# Minibinder variants against a Borreliaceae PTS IIA component

The target was the diacetylchitobiose-specific IIA component of the Borreliaceae PTS system.

Target sequence: MNKKKYSIKELIDDISMPVVAYSGEAKSFLQEALEYAKAGNYNKSKEIIEKSKNSIEKAHDAHRRLIQYLTNNPDITTPFILIHAEDHLMSAMSEFNIFEEFISLYKIINEFIKRKKR

Starting binder: ITYEELLQKILDLINSVKSIAQGEDFRRRTKELQELAKNLKQPGDLPVFQEMFPVMFRIANLLIKAHKKEQIMKRAKANFERPPESLDQ

Co-folded model of the target and the binder:
């Protein structure tokens, strides 16, 4: 199979941008899941968390393809593109873990509030 | 452990995260943590505090870890020429 070479613009737009896009999608799902948890709808919150997890997996897959491309094309010196994509992915992964814990807090608090209203 | 001691430990943990957090996202998450702690106002709330504390402790540690990674990434970005795109921080 022939290796595909990319211009700097194509590398940014076609290889690294899927990492950024899926990471952003994952973050958007986390915000939505948190709002459902705040409202007491934990079943929907859990469903949206699974969507966020799937988006992170897609971002990981895209990130692996970016790393493989740069490894196989050592005459391309674009470490900023890799660092930028990694920054977005790591941010989404950090937010995922943080938002899961915040959802747990809202569940604890909402159950407490329900007991006080009885 | 008493209600006042547990409450003070939670507030100290939140304050340690606030002193480290500098980005808008970190400040927003710290403020949310503070607001959650404010919902606990009475000694009869002690069981809720005890249930919340390990989760809040994990959140504080995750926020500190995320902040350290953000600083590492800022330093790494500063060492390379950037495209004209905006920064995500």

Every structure and outcome here was computed, and none was measured.

## Step 1: Arg58Tyr

Arg58, on binder helix 3, lay against target Glu101 and formed a salt bridge with it. The binder bearing Arg58Tyr was predicted to engage the target far less tightly than the starting design, the current lead. No reliable complex emerged, plausibly because neutral tyrosine could not replace the charge pairing.

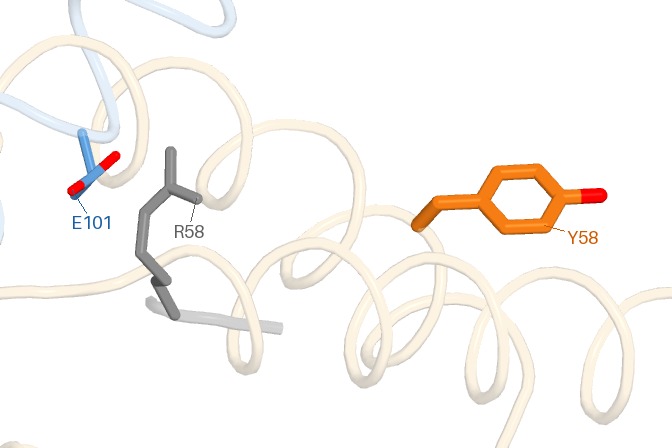
Arg58Tyr overlaid on the earlier pose near target Glu101, with the old side chain gray, the new one orange and the target's residue blue. In every panel, a dashed line is a polar contact in that particular model; the discussion ignores those that don't recur across predictions.

## Step 2: Val48Pro/Glu51Lys/Arg82Lys

On binder helix 3, Val48 touched target Phe112 and Glu51 touched target Ile108, while loop residue Arg82 had no consistent partner. Carrying these mutations, the binder was expected to bind much worse than the current lead. Its placement became uncertain. Helix disruption by proline was a likely cause, though untested alone.

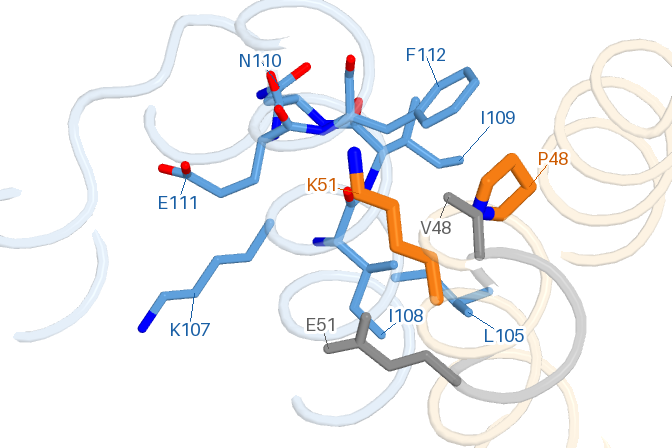
Val48Pro/Glu51Lys overlaid on the earlier pose near target Ile108 and Phe112.

## Step 3: Arg29Ser/Leu33Phe/Val48Ala

From binder helix 2, Arg29 contacted target Phe99 and Phe102, and Leu33 shared Phe102. Binder Val48 met target Phe112. Swapped into the current lead, the trio severely impaired predicted binding. No convincing pose remained. Two truncations and an added ring may have spoiled the fit against these aromatics.

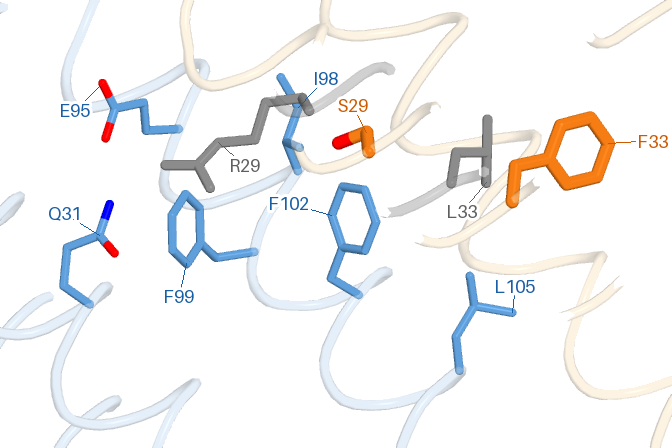
Arg29Ser/Leu33Phe overlaid on the earlier pose near target Phe99 and Phe102.

## Step 4: Val48Thr

This mutation changed only binder Val48, the neighbor of target Phe112. With Val48Thr in place, the binder was predicted to underperform the current lead badly. It could not be placed reliably. Threonine is shaped much like valine, which suggested that the cost lay in bringing a hydroxyl to a nonpolar contact.

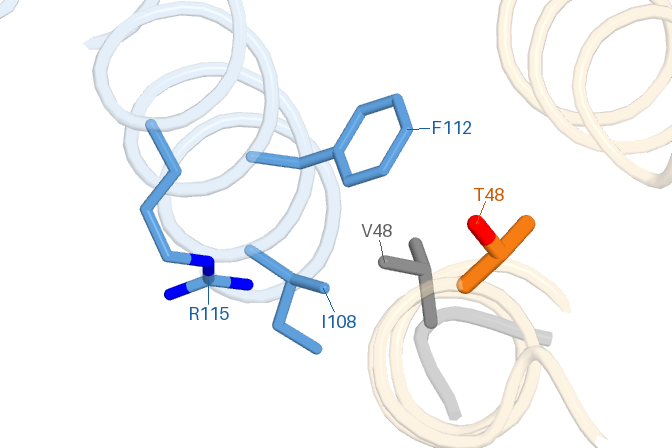
Val48Thr overlaid on the earlier pose near target Ile108, Phe112 and Arg115.

## Step 5: Ile59Lys

Ile59, on binder helix 3, rested against target Glu101 and Phe102. Per the model, Ile59Lys probably lowered affinity sharply. The bound arrangement was uncertain, but burying a charge beside phenylalanine may have cost more than the nearby glutamate could repay.

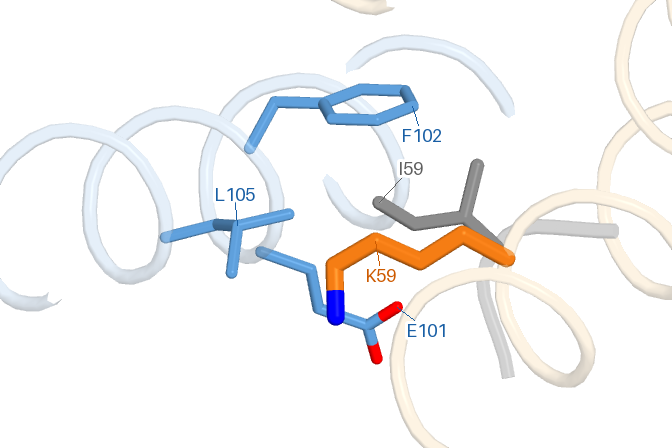
Ile59Lys with target Glu101, Phe102 and Leu105.

## Step 6: Glu51Val/Met52Trp/Arg58Lys

Along binder helix 3, Glu51 touched target Ile108, Met52 met target Leu105 and Ile109, and Arg58 paired with target Glu101. The triple mutant was modelled as engaging far less tightly than the current lead. No dependable pose resulted. Tryptophan's bulk or lysine's shorter reach could have been responsible.

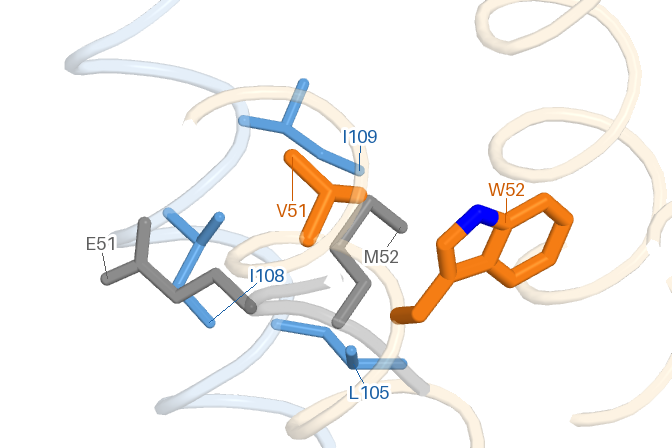
Glu51Val/Met52Trp overlaid on the earlier pose near target Leu105, Ile108 and Ile109.

## Step 7: Arg29Phe/Glu51Tyr/Met56Tyr

Binder Arg29 contacted target Phe99 and Phe102, while binder Glu51 and Met56 touched target Ile108 and Leu105, respectively. Carrying three new aromatics, the binder was predicted to bind far worse than the current lead. Its position was unresolved, so crowding by the rings remained only a guess.

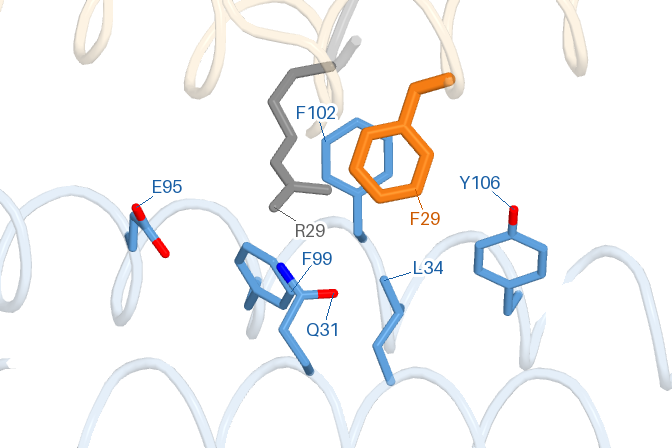
Arg29Phe overlaid on the earlier pose near target Phe99 and Phe102.

## Step 8: Lys77Asn

Lys77, late in binder helix 3, formed a salt bridge with target Asp87. Introduced into the current lead, Lys77Asn impaired computed binding. Asparagine only grazed target Ile83, so lost reach, lost charge or both probably contributed.

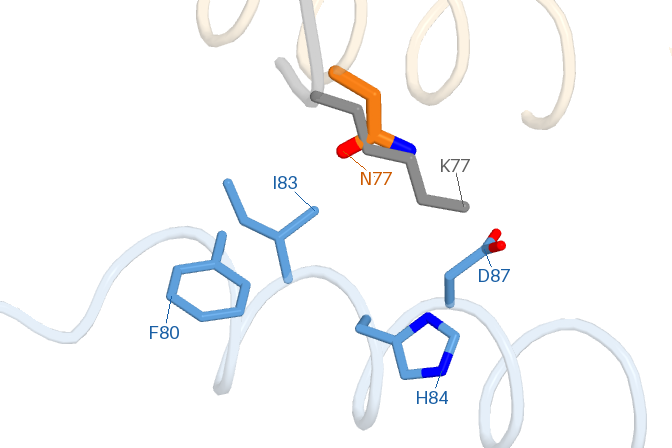
Lys77Asn with target Ile83 and Asp87.

## Step 9: Asp88Phe

Asp88, in the binder's C-terminal loop, had no stable target contact. With Asp88Phe in place, the binder outperformed the current lead in the prediction, and the mutation was kept. Phenylalanine found no regular partner either, so the contacts did not explain the gain.

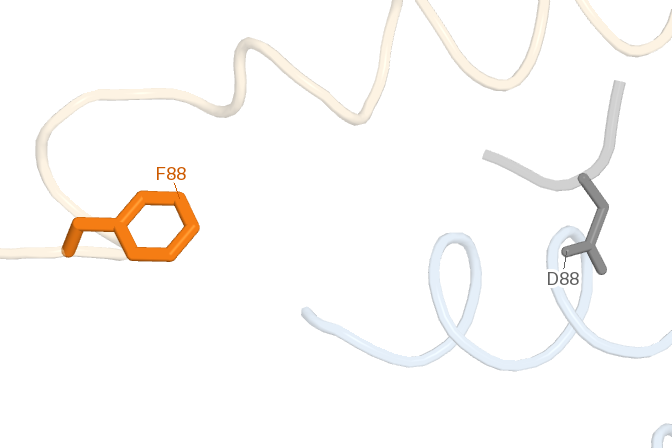
Asp88Phe, with the old binder overlaid on the new pose and no target residue close enough to draw.

## Step 10: Met52Arg

Binder Met52 now nestled among target Leu105, Ile108 and Ile109. According to the model, Met52Arg probably cut affinity far below the current lead's. No trustworthy complex appeared, likely because this aliphatic patch offered nothing to compensate a buried charge.

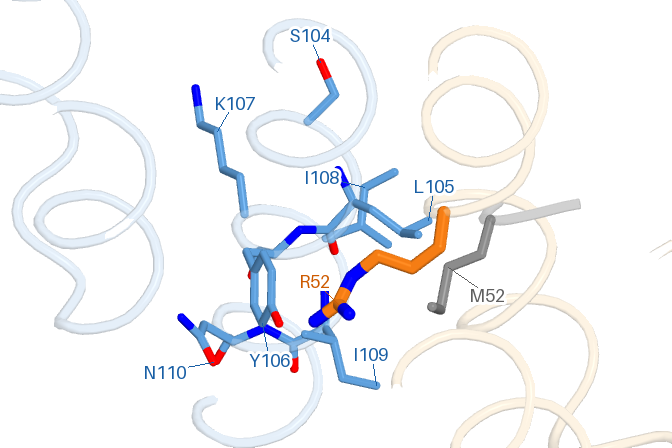
Met52Arg overlaid on the earlier pose near target Leu105, Ile108 and Ile109.

## Step 11: Tyr3Ser

Tyr3, on binder helix 1, made no persistent contact with the target. The binder bearing Tyr3Ser was predicted to engage far more tightly than the current lead, and replaced it. Serine just brushed target Phe112, hardly enough to explain the effect. Removing the ring may have let helix 1 settle against the target.

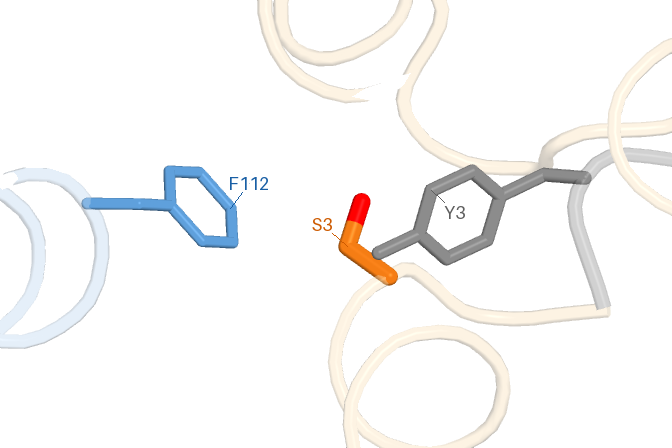
Tyr3Ser near target Phe112, with the old binder overlaid on the new pose.

## Step 12: Asp45Asn/Arg58Gln/Phe88Tyr

On binder helix 3, Asp45 touched target Phe112 and paired with target Lys116, while Arg58 paired with target Glu101. Binder Phe88 had no settled contact. Carrying all three mutations, the binder was expected to bind much worse than the current lead.

Both salt bridges vanished, although Gln58 still touched target Glu101. Binder Met52 lost target Ile108, and binder Ile59 gained target Leu105. Tyr88 lay against target His63, Glu86, Leu89 and Met90, hydrogen bonding to Glu86. The lost charge pairs plausibly outweighed these additions.

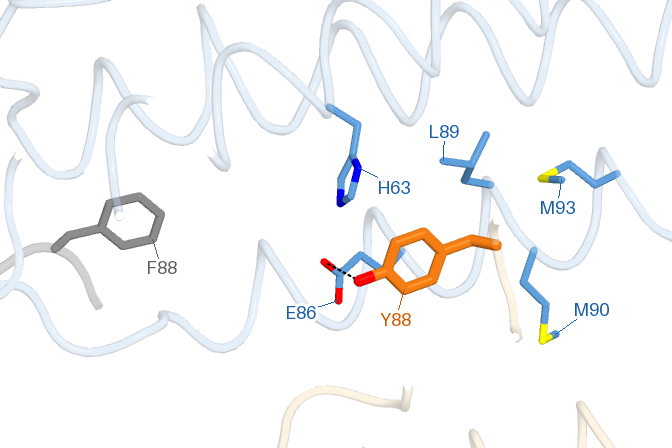
Phe88Tyr near target His63, Glu86, Leu89 and Met90, with the old binder overlaid on the new pose.

## Step 13: Val48Asp

Binder Val48 still sat against target Phe112. Swapped into the current lead, Val48Asp impaired predicted binding. Aspartate scarcely reached the ring, again suggesting a preference for nonpolar side chains. The penalty was smaller than threonine's, but the backgrounds differed.

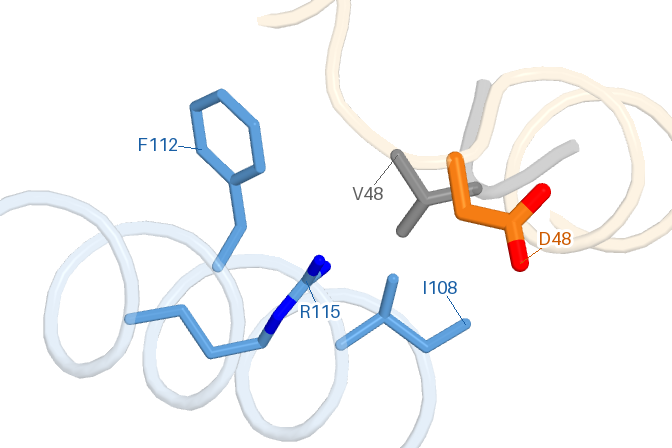
Val48Asp with target Ile108, Phe112 and Arg115.

## Step 14: Arg58Leu

Binder Arg58 supplied both packing and a countercharge to target Glu101. With Arg58Leu in place, the binder was computed to fall far short of the current lead. It adopted a different pose, in which leucine had no lasting contact. Hydrophobicity alone apparently could not stand in for arginine's reach and charge.

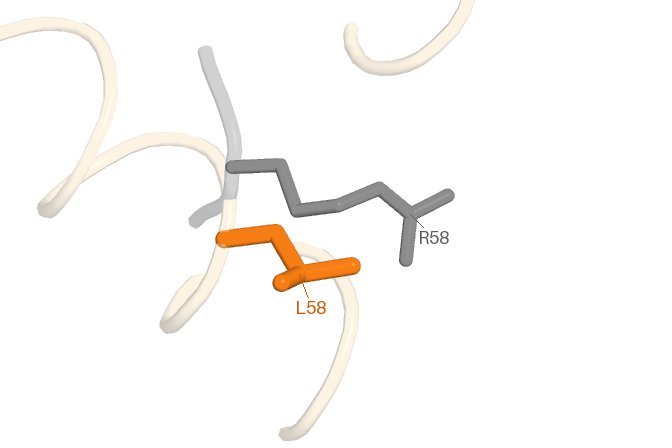
Arg58Leu, with the old binder overlaid on the new pose and no target residue near enough to show.

## Step 15: Ile14Leu/Lys77Arg/Leu87Phe

Ile14, on binder helix 1, contacted target Phe102, Leu105 and Tyr106. Binder Lys77 touched target Ile83 and His84 and paired with Asp87, while binder loop residue Leu87 had no regular partner. Per the model, the mutations probably left affinity about unchanged, and they were not kept. Leu14 retained the same neighbors, Arg77 kept only the salt bridge, and Phe87 stayed unengaged, consistent with largely preserved interface chemistry.

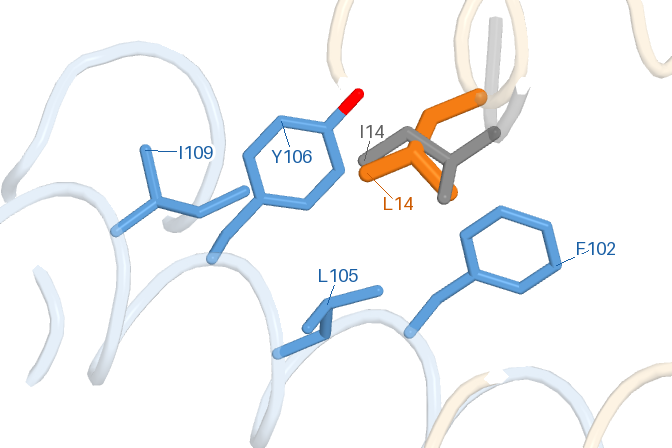
Ile14Leu with target Phe102, Leu105 and Tyr106.

## Step 16: Lys77Asn

This mutation recurred on a background where binder Lys77 contacted target Ile83 and His84 as well as Asp87. The binder bearing it was predicted to engage less tightly than the current lead. Asparagine retained only target Ile83, presumably being too short to replace lysine's other interactions.

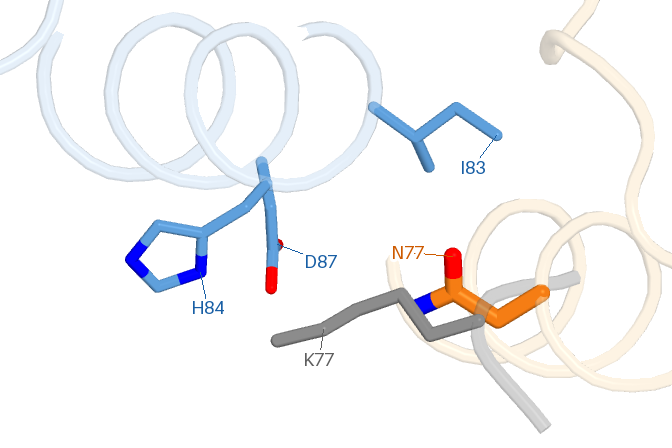
Lys77Asn with target Ile83, His84 and Asp87.

## Step 17: Glu51Lys/Lys77Glu/Phe80Gly

Binder Glu51 touched target Ile108, binder Lys77 met target Ile83, His84 and Asp87, and binder loop residue Phe80 rested on the target's own Phe80. Carrying these mutations, the binder was predicted to bind better than the current lead, and all three were kept.

Lys51 only skimmed target Ile108, as Gly80 did target Ile83. Glu77 touched target Ile83 but faced the like charge of Asp87, and binder Glu85 approached target Glu86. These contacts did not account for the improvement, and no single mutation could be credited.

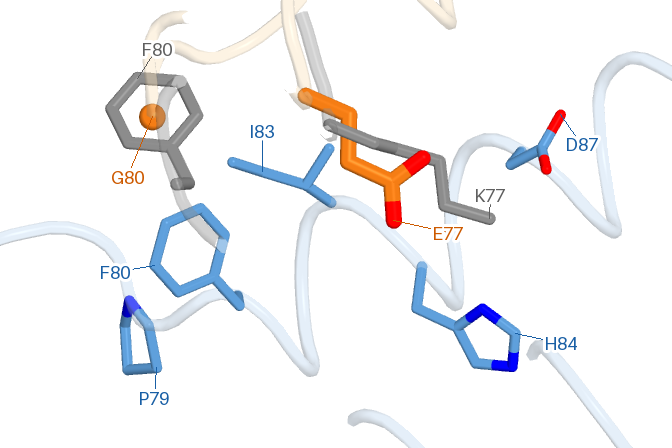
Lys77Glu/Phe80Gly with target Phe80, Ile83 and Asp87.

## The overall best: Tyr3Ser/Glu51Lys/Lys77Glu/Phe80Gly/Asp88Phe

Final sequence: ITSEELLQKILDLINSVKSIAQGEDFRRRTKELQELAKNLKQPGDLPVFQKMFPVMFRIANLLIKAHKKEQIMKRAEANGERPPESLFQ

This design ranked far above the start in predicted binding, with a confidently modelled interface. Binder helices 1 and 3 now faced the target, whereas the start had used helices 2 and 3.

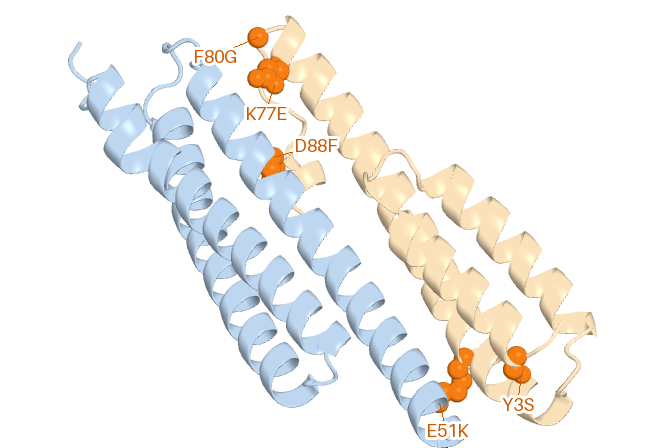
The final complex, with the target pale blue, the binder pale orange and the side chains that differ from the start as orange spheres.

## What the predictions favored

The predictions favored nonpolar coverage of the target's helical stripe from Ile98 to Ile113. Binder Val48, Met52, Val55, Met56, Ile59, Leu62 and Leu63 supplied much of it, joined by Leu7, Leu11 and Ile14 from helix 1. Single mutations supported keeping hydrophobic side chains at 48, 52 and 59, where polar or charged replacements all lost ground.

Arginine was favored at binder position 58, opposite target Glu101, since every variant lacking it fared far worse. Binder Asp45 also held a salt bridge, to target Lys116, but was never changed alone. The bridge from position 77 was dispensable in one combination, although asparagine there lost twice.

Serine was preferred over tyrosine at binder position 3, and phenylalanine over aspartate at 88, where the ring finally lay against target His63, Glu86, Leu89 and Met90. The main things to avoid were polarity along the hydrophobic stripe and the loss of Arg58. Proline or added aromatic bulk on the contact face of helix 3 also looked risky, though most of that evidence came from combined mutations.